Ranked variants of a nanobody designed against dUTP diphosphatase

Target, dUTP diphosphatase: MRPQRQYHNDAGFDLSTKMPVLIYPGEVIYVATGYYPDKHDIPDGSVGLVFARSSLSKKGLLLANSVGVIDAGYEGEVLVPLWNMSKDTPVVLEEHERIAQIVIVKLEGTSALYAQPPVQAGERGKGGFGSTGKVN

Starting nanobody (numbered sequentially, like the target): EVQLVESGGGLVQPGRSLTLSCAASGFLSDSDLVGWYRQAPGKQRELVAAIKRATTYYADSVKGRFTISRDNAKNSIYLQMNSLRPEDTALYYCARLRFTPSGAESVWGQGTQVTVSS

Backbone model:
């Protein structure tokens, strides 16, 4: 499902739930969005940043990872980890409910950090996010 | 892969009861979220009741009338529906949802129709 903007000058494109979701108090759920970036959605030299929509705080939900970082070349599903910070109130998200937004940002390509070779060779593809705590 | 098969739907009069059953073809972990969803014509699918470990959830529209239960020995989940109303008319799905940092996995049955009509 391709993200859409509400207005032409908006920086963010909406991400929605692919299915209904129940999040118990204190639970973190990796919410599926049904969005698989195409290679032109996040061009080389850019990054996708995933932010919460303001509506989430009204439901007692936060992004567990603060901001999602979606590297260029990622072909997997964009997941939104939501934390229910309520002590006793479960939260239901409906199917196709807008929960987050993705903003495409150009990297500062002149940073000396980018002169360092990467630890892994090749492209990211569909793998890697959150699979281990060390090297992905 | 687990498969889910619902049964027990049918046509009933308002105020009556039905029990829906969901048989799983394989192991259902207590840590998975298992639940009943329903979809009325022209509406979005909504969560009706769910269970994970000992914690249950009920939609406000069914609280006090519906009870979800789990029989691990039979790999089955049940929805006891009492005091049925016409607005409960829907296709009822059993689902198992598993959410991990590497992705979301869902297994859905094909649904069983419940029609509440006089």
């Amino acid at each position: 499902m391709r993200p859409q903007r509400q207005y032409h000058n908006d920086a963010g494109f909406d991400l929605s739930t692919k299915m209904p979701v129940l999040i118990y108090p204190g639970e973190v759920i990796y919410v599926a969005t049904g969005y698989y970036p195409d290679k032109h959605d996040i061009p080389d030299g850019s990054v996708g940043l995933v932010f919460a929509r303001s509506s989430l705080s009204k439901k007692g939900l936060l992004l567990a990872n603060s901001v999602g970082v979606i590297d260029a070349g990622y072909e997997g599903e964009v997941l939104v980890p939501l934390w229910n910070m309520s002590k006793d109130t479960p939260v239901v998200l409906e199917e196709h409910e807008r929960i987050a937004q993705i903003v495409i940002v150009k990297l500062e390509g002149t940073s000396a950090l980018y002169a360092q070779p990467p630890v892994q060779a090749g492209e990211r593809g569909k793998g890697g996010f959150g699979s281990t705590g060390k090297v992905n | 892969e687990v498969q889910l098969v619902e049964s027990g739907g049918g046509l009933v009069q308002p105020g009556r009861s039905l029990t829906l059953s969901c048989a799983a073809s394989g192991f259902l972990s207590d840590s998975d979220l298992v639940g009943w969803y329903r979809q009325a014509p022209g509406k979005q699918r909504e969560l009706v009741a769910a269970i994970k470990r000992a914690t249950t959830y009920y939609a406000d529209s069914v609280k006090g009338r519906f009870t979800i239960s789990r029989d691990n020995a039979k790999n089955s989940i049940y929805l006891q529906m009492n005091s049925l109303r016409p607005e409960d008319t829907a296709l009822y799905y059993c689902a198992r949802l598993r959410f991990t940092p590497s992705g979301a996995e869902s297994v859905w049955g094909q649904g069983t129709q419940v029609t509440v009509s006089s």

No experimental measurements were used, and all structures and effects on binding were computational predictions.

Versus the starting nanobody, which served as the first baseline, a design with A to W at position 50 was predicted to bind worse. Binder A50, in CDR2, had only grazed target L22 and Y24. The tryptophan variant could not be placed reliably on the target, possibly because there was little room for a large side chain here.

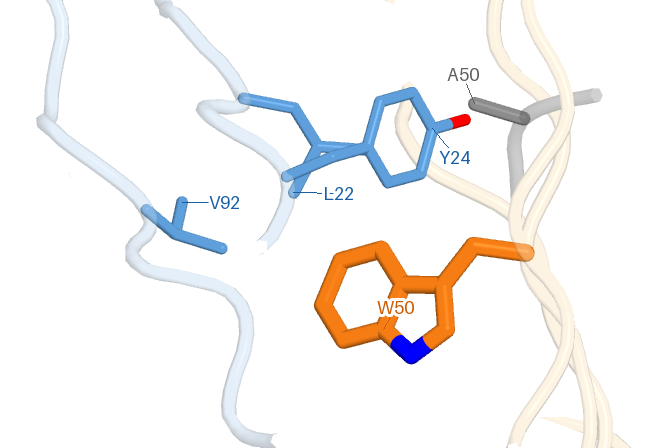
A to W at position 50 near target L22, Y24 and V92, with the old side chain gray, the new one orange and target residues blue. The close-ups each come from a single predicted structure, whose polar contacts are dashed; a bond that most other predictions lack is treated as absent in the text.

T to M at position 55, combined with F to M at position 99, was judged worse for predicted binding. In the baseline, binder T55 (CDR2) lay against target Y24 and hydrogen-bonded to it through its own backbone, while binder F99 (CDR3) rested on target I29. No dependable binding geometry emerged, and the effects of the two mutations could not be separated.

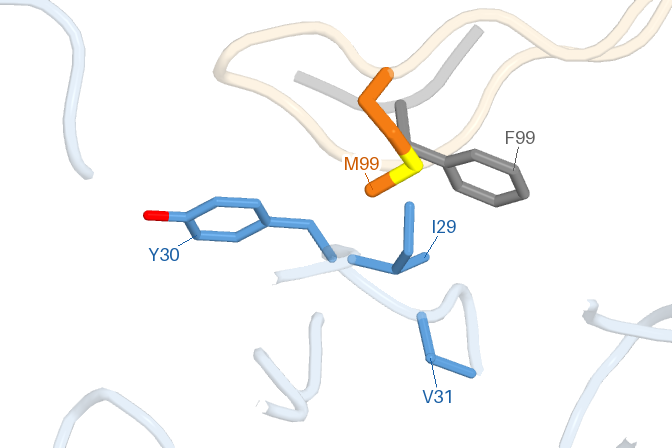
F to M at position 99, overlaid on the earlier design's pose, with target I29, Y30 and V31.

Introduced into the binder, T to I at position 56 left the predicted affinity about the same. Either side chain at this CDR2 position only brushed target Y24, so the more hydrophobic isoleucine presumably had little surface to bury. Binder L33, in CDR1, lost its packing against target Y24 without evident cost. The starting nanobody remained the baseline.

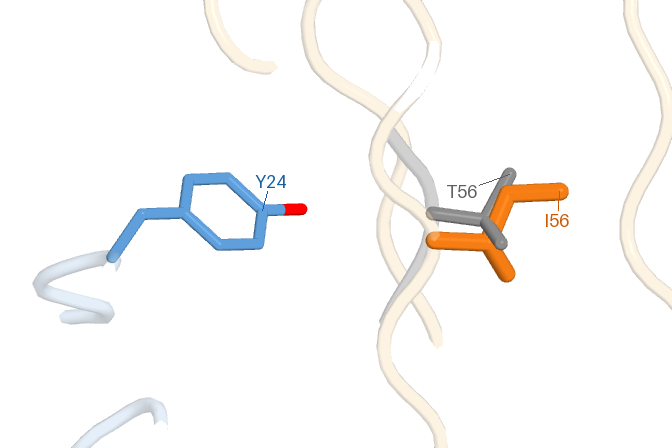
T to I at position 56 beside target Y24.

Comparing T to R at position 55 with the baseline gave the predicted advantage to the variant. Arginine kept both the backbone hydrogen bond and the packing with target Y24, while binder L33 lost its packing on that ring. A long side chain ending in a flat, charged group may suit an aromatic neighbour better than threonine does, although no new contact accounted for the gain. This design became the baseline.

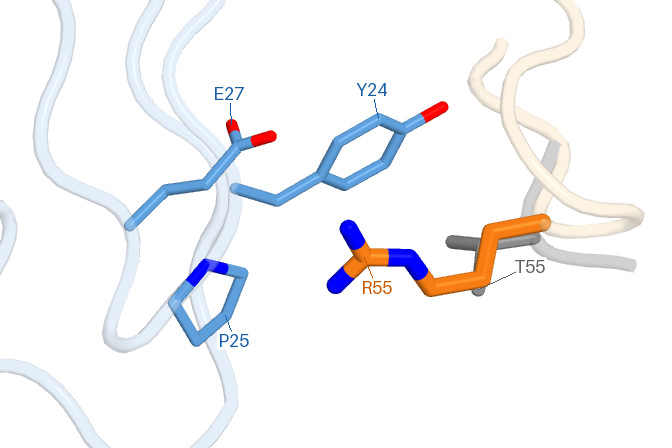
T to R at position 55 with target Y24, P25 and E27.

Relative to that baseline, a design with S to L at position 106 was predicted to bind far worse. Binder S106, in CDR3, had sat against target M19, whereas the leucine variant had no well-defined placement. Leucine ordinarily pairs well with methionine, so the result suggested that space mattered more here than hydrophobicity.

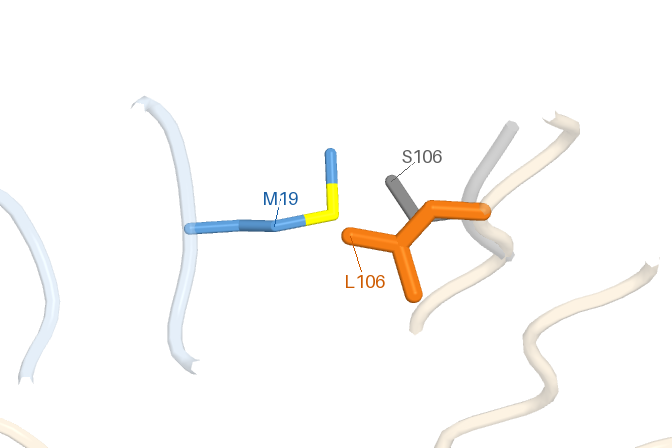
S to L at position 106, overlaid on the earlier design's pose, with target M19.

For P to L at position 101, the prediction was no appreciable difference in binding. Binder P101, in CDR3, packed against target Y30, and leucine did the same. Both offer a nonpolar surface to the tyrosine ring, which probably made them interchangeable. Proline was retained.

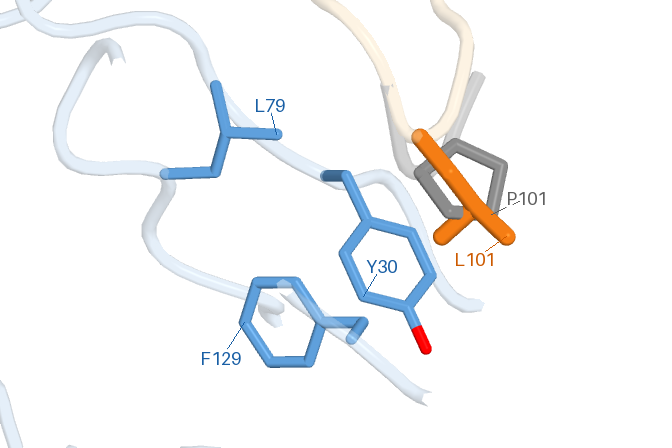
P to L at position 101 with target Y30, L79 and F129.

Introducing A to S at position 104 improved the predicted affinity. Binder A104, in CDR3, had made glancing contact with target M19 and A32; serine kept these and also lightly reached target K18 and E77. A small hydroxyl-bearing side chain may have suited those charged neighbours better, though such faint contacts left the explanation tentative. The mutation was carried forward.

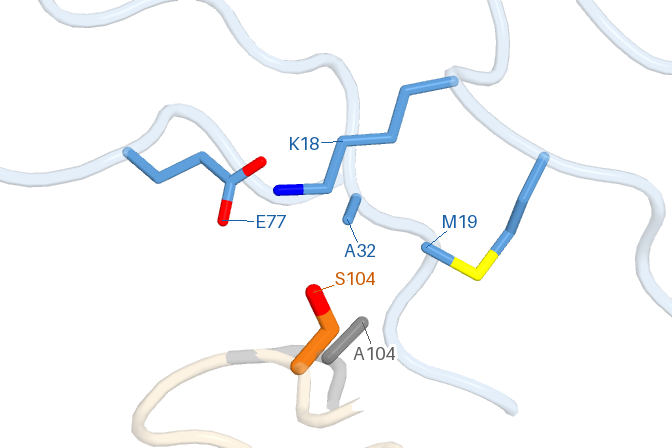
A to S at position 104 among target K18, M19, A32 and E77.

When L to G at position 97 and S to R at position 106 were set together against the baseline, the baseline held a large predicted advantage. Binder L97 and S106, both in CDR3, had each packed against target M19, and the variant's position on the target was uncertain. Crowding by arginine would agree with the earlier leucine result at position 106, but glycine could also have loosened the loop, and neither mutation was tested alone.

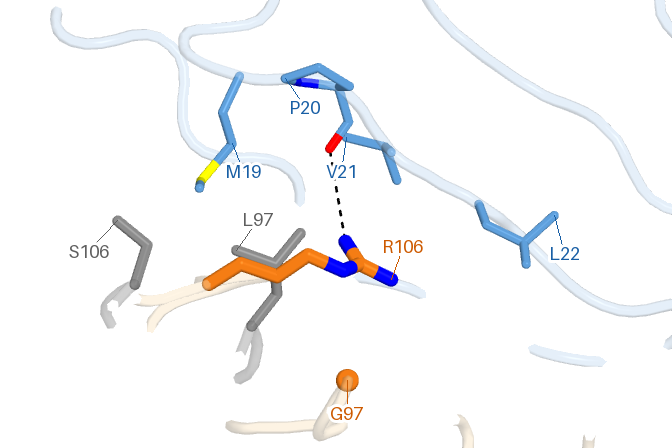
L to G at position 97 and S to R at position 106 with target M19, P20, V21 and L22.

Versus the baseline, the design with K to R at position 52 was expected to bind worse. Binder K52, in CDR2, lay along target Y24 and formed a salt bridge with target E27. Arginine preserved both interactions and added a hydrogen bond to the backbone of target L22, while binder P101 gained packing against target F129. The contacts therefore did not explain the decline.

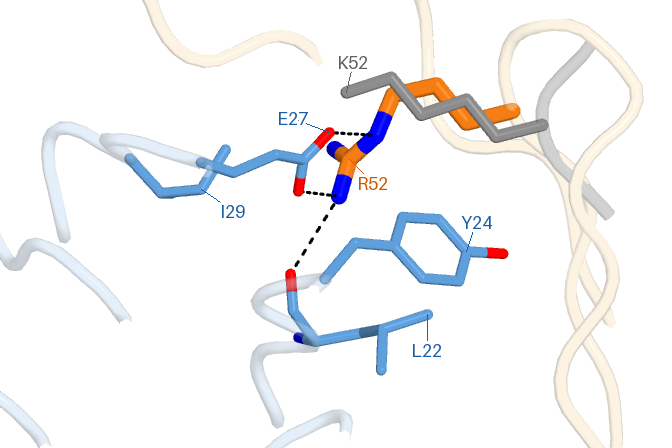
K to R at position 52 with target L22, Y24, E27 and I29.

P to S at position 101 was rated worse for computed binding. Serine stayed against target Y30, as proline had, and also met target F129. Despite the added contact, a polar hydroxyl was plausibly a poorer partner for these aromatic rings than the hydrocarbon of proline or leucine.

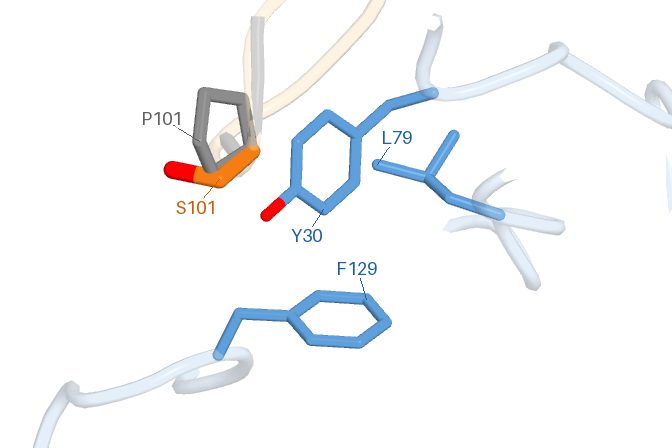
P to S at position 101 beside target Y30, L79 and F129.

Placed in the binder, P to R at position 101 compromised the predicted affinity. Packing against target Y30 persisted, but the interface changed elsewhere. Binder R55 gained a hydrogen bond to the backbone of target P25, and binder S104 and W108 settled against target M19 and P20, respectively. Binder R45, however, lost its salt bridge with target E95. That loss, or the charge placed in a largely nonpolar patch, may have outweighed the gains.

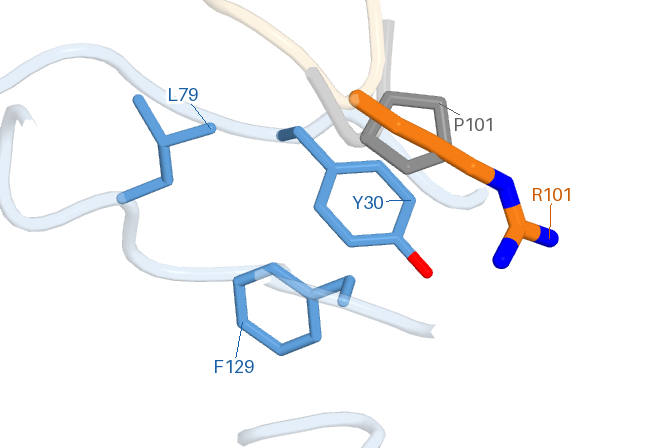
P to R at position 101 near target Y30, L79 and F129.

Between P to H at position 101 and the baseline, predicted binding favored the baseline by a wide margin. Histidine kept proline's packing against target Y30 and added a hydrogen bond to it. The direction of the change fitted a preference for nonpolar residues here, but the contacts did not account for its size.

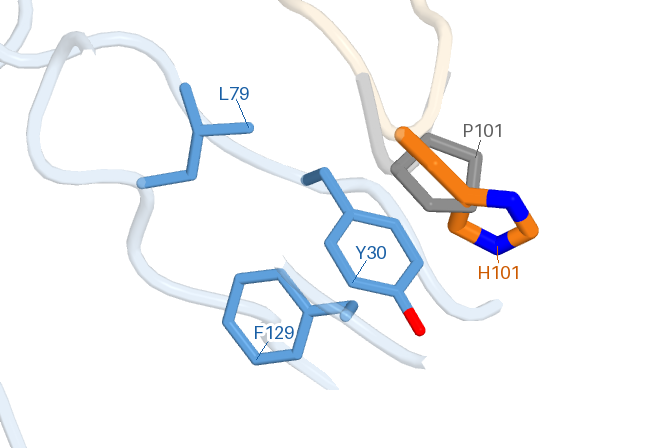
P to H at position 101 with target Y30, L79 and F129.

Compared with the baseline, a design combining L to S at position 97 with T to G at position 100 was predicted to bind better. Binder S97 only skimmed target M19, where leucine had packed, and position 100 remained in marginal contact with target Y30 and L79. Binder S106 lost its packing against target M19, while the binder's framework engaged further: Y37 met target M19, and Q44 lay against target E95 and hydrogen-bonded to its backbone. Smaller CDR3 side chains may have let the framework settle closer, although neither mutation could be credited individually. Both entered the baseline.

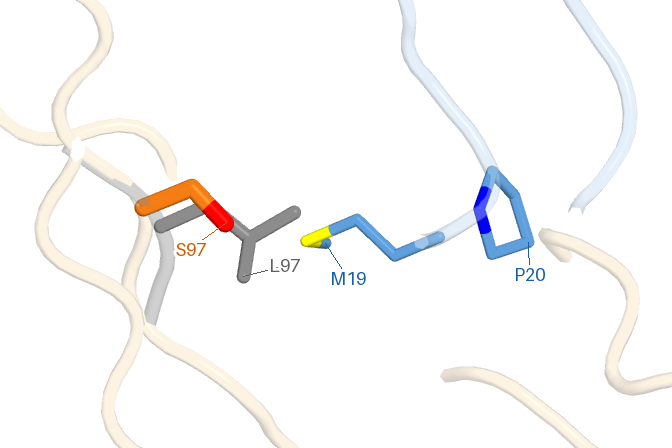
L to S at position 97 with target M19 and P20.

For G to R at position 100, the computed outcome was essentially no difference in binding. Arginine, like glycine, scarcely reached target Y30 and L79, although binder S104 gained a hydrogen bond to the backbone of target Y30. Tolerance of such dissimilar residues suggested that this side chain lay mostly outside the interface. Glycine was kept.

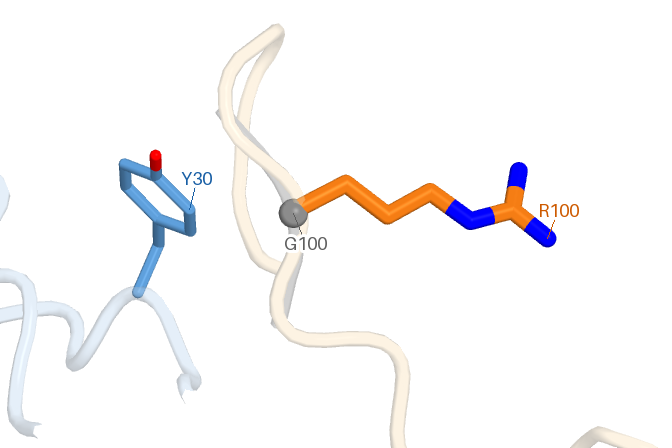
G to R at position 100 beside target Y30.

Introduced into the binder, A to R at position 50 severely reduced the predicted affinity. Alanine had lightly touched target L22 and Y24, whereas the arginine variant gave no reliable model of the complex. Together with the tryptophan result, this suggested that position 50 had to stay small for its neighbours to reach the target. Burying a charge beside a leucine may have added to the penalty.

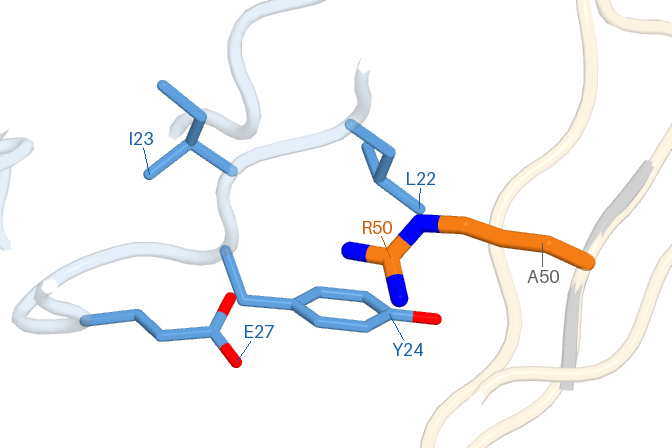
A to R at position 50, overlaid on the earlier design's pose, with target L22, I23, Y24 and E27.

Setting A to G at position 54 against the baseline left the predicted advantage with the baseline. Neither residue made a persistent contact with the target, but binder L47, in the framework, lost its packing against target V92. The effect was presumably indirect, perhaps arising from greater flexibility in CDR2.

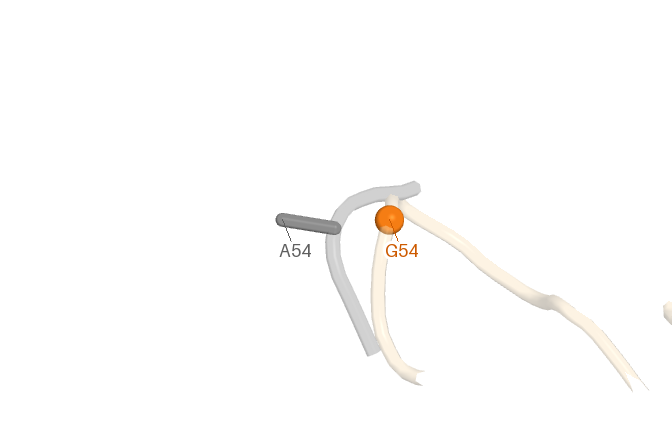
A to G at position 54, with no target residue near enough to be drawn.

Versus the baseline, the design with G to S at position 103 was predicted to bind better. Binder G103 had grazed target L79, and serine itself made no lasting contact. Its neighbour S104, however, gained a hydrogen bond to the backbone of target Y30 and packing against target L79, and binder S106 returned to target M19. Replacing a flexible glycine may have steadied CDR3 in a shape that fitted the target. This design became the baseline.

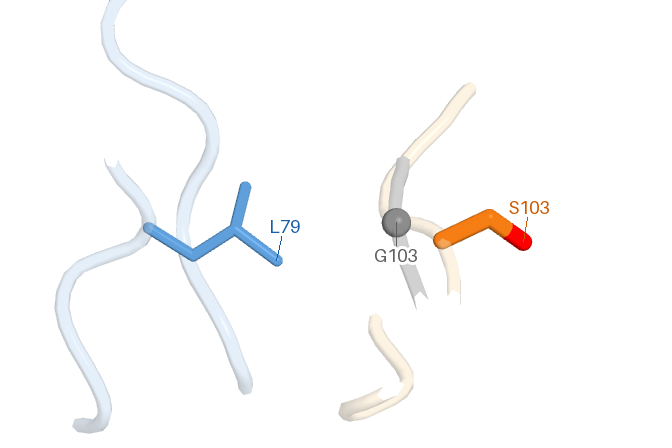
G to S at position 103 near target L79.

S to D at position 106 was judged worse for predicted binding. Aspartate still lay against target M19, but binder F99 lost both its packing on that methionine and its backbone-to-backbone hydrogen bond with target Y30. Binder S104 also lost its packing against target L79. A somewhat larger, charged group beside a nonpolar side chain probably disturbed the surrounding loop, and serine was retained.

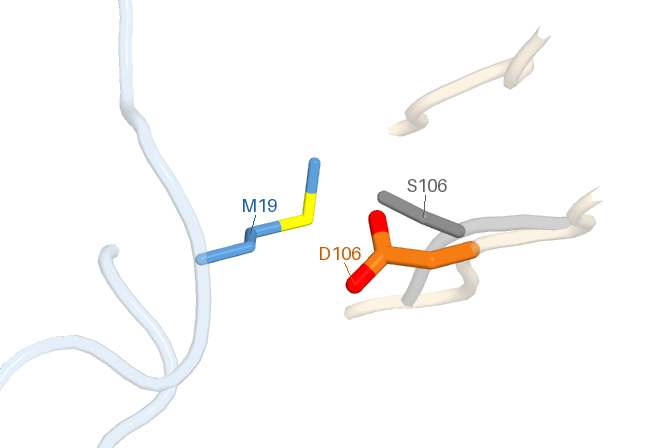
S to D at position 106 beside target M19.

The best design overall carried T to R at position 55, L to S at position 97, T to G at position 100, G to S at position 103 and A to S at position 104. It was predicted to bind far better than the starting nanobody, and its interface was modelled with confidence.

Its sequence was: EVQLVESGGGLVQPGRSLTLSCAASGFLSDSDLVGWYRQAPGKQRELVAAIKRARTYYADSVKGRFTISRDNAKNSIYLQMNSLRPEDTALYYCARSRFGPSSSESVWGQGTQVTVSS

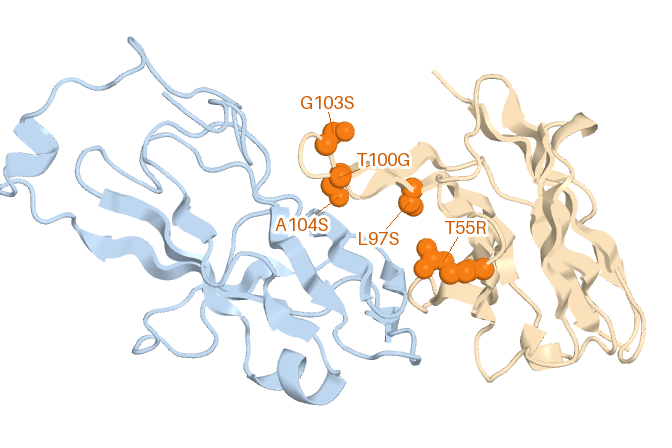
The whole final complex, with the target pale blue, the binder pale orange and side chains that differ from the start as orange spheres.

Taken together, the predictions favored a binder that covered the target's nonpolar strand and loop residues and placed polar interactions around them. Binder L33, L47 and Y57 gathered on target L22, and binder K52, R55 and Y57 lay against target Y24. Arginine was preferred to threonine at position 55, whereas lysine was preferred to arginine at position 52, the salt-bridge partner of target E27. In the binder's framework, aromatic Y37 and W108 covered target M19, while Q44 and R45 engaged target E95 through hydrogen bonds and a salt bridge. The framework positions, L33 and Y57 were never mutated, so their roles rested on the modelled structure alone.

In CDR3, binder F99 spanned target M19, V21 and I29 and paired its backbone with that of target Y30. The predictions favored nonpolar proline or leucine at position 101, against target Y30, and serine at positions 103, 104 and 106, with binder S104 hydrogen-bonding to the backbone of target Y30 and A32. Small residues at positions 97 and 100 were favored as a pair, although position 100 also accepted arginine. The predictions argued against bulky residues at position 50, larger or charged residues at position 106, polar or charged residues at position 101, and glycine at positions 54 and 103, where loop shape appeared to matter more than direct contact.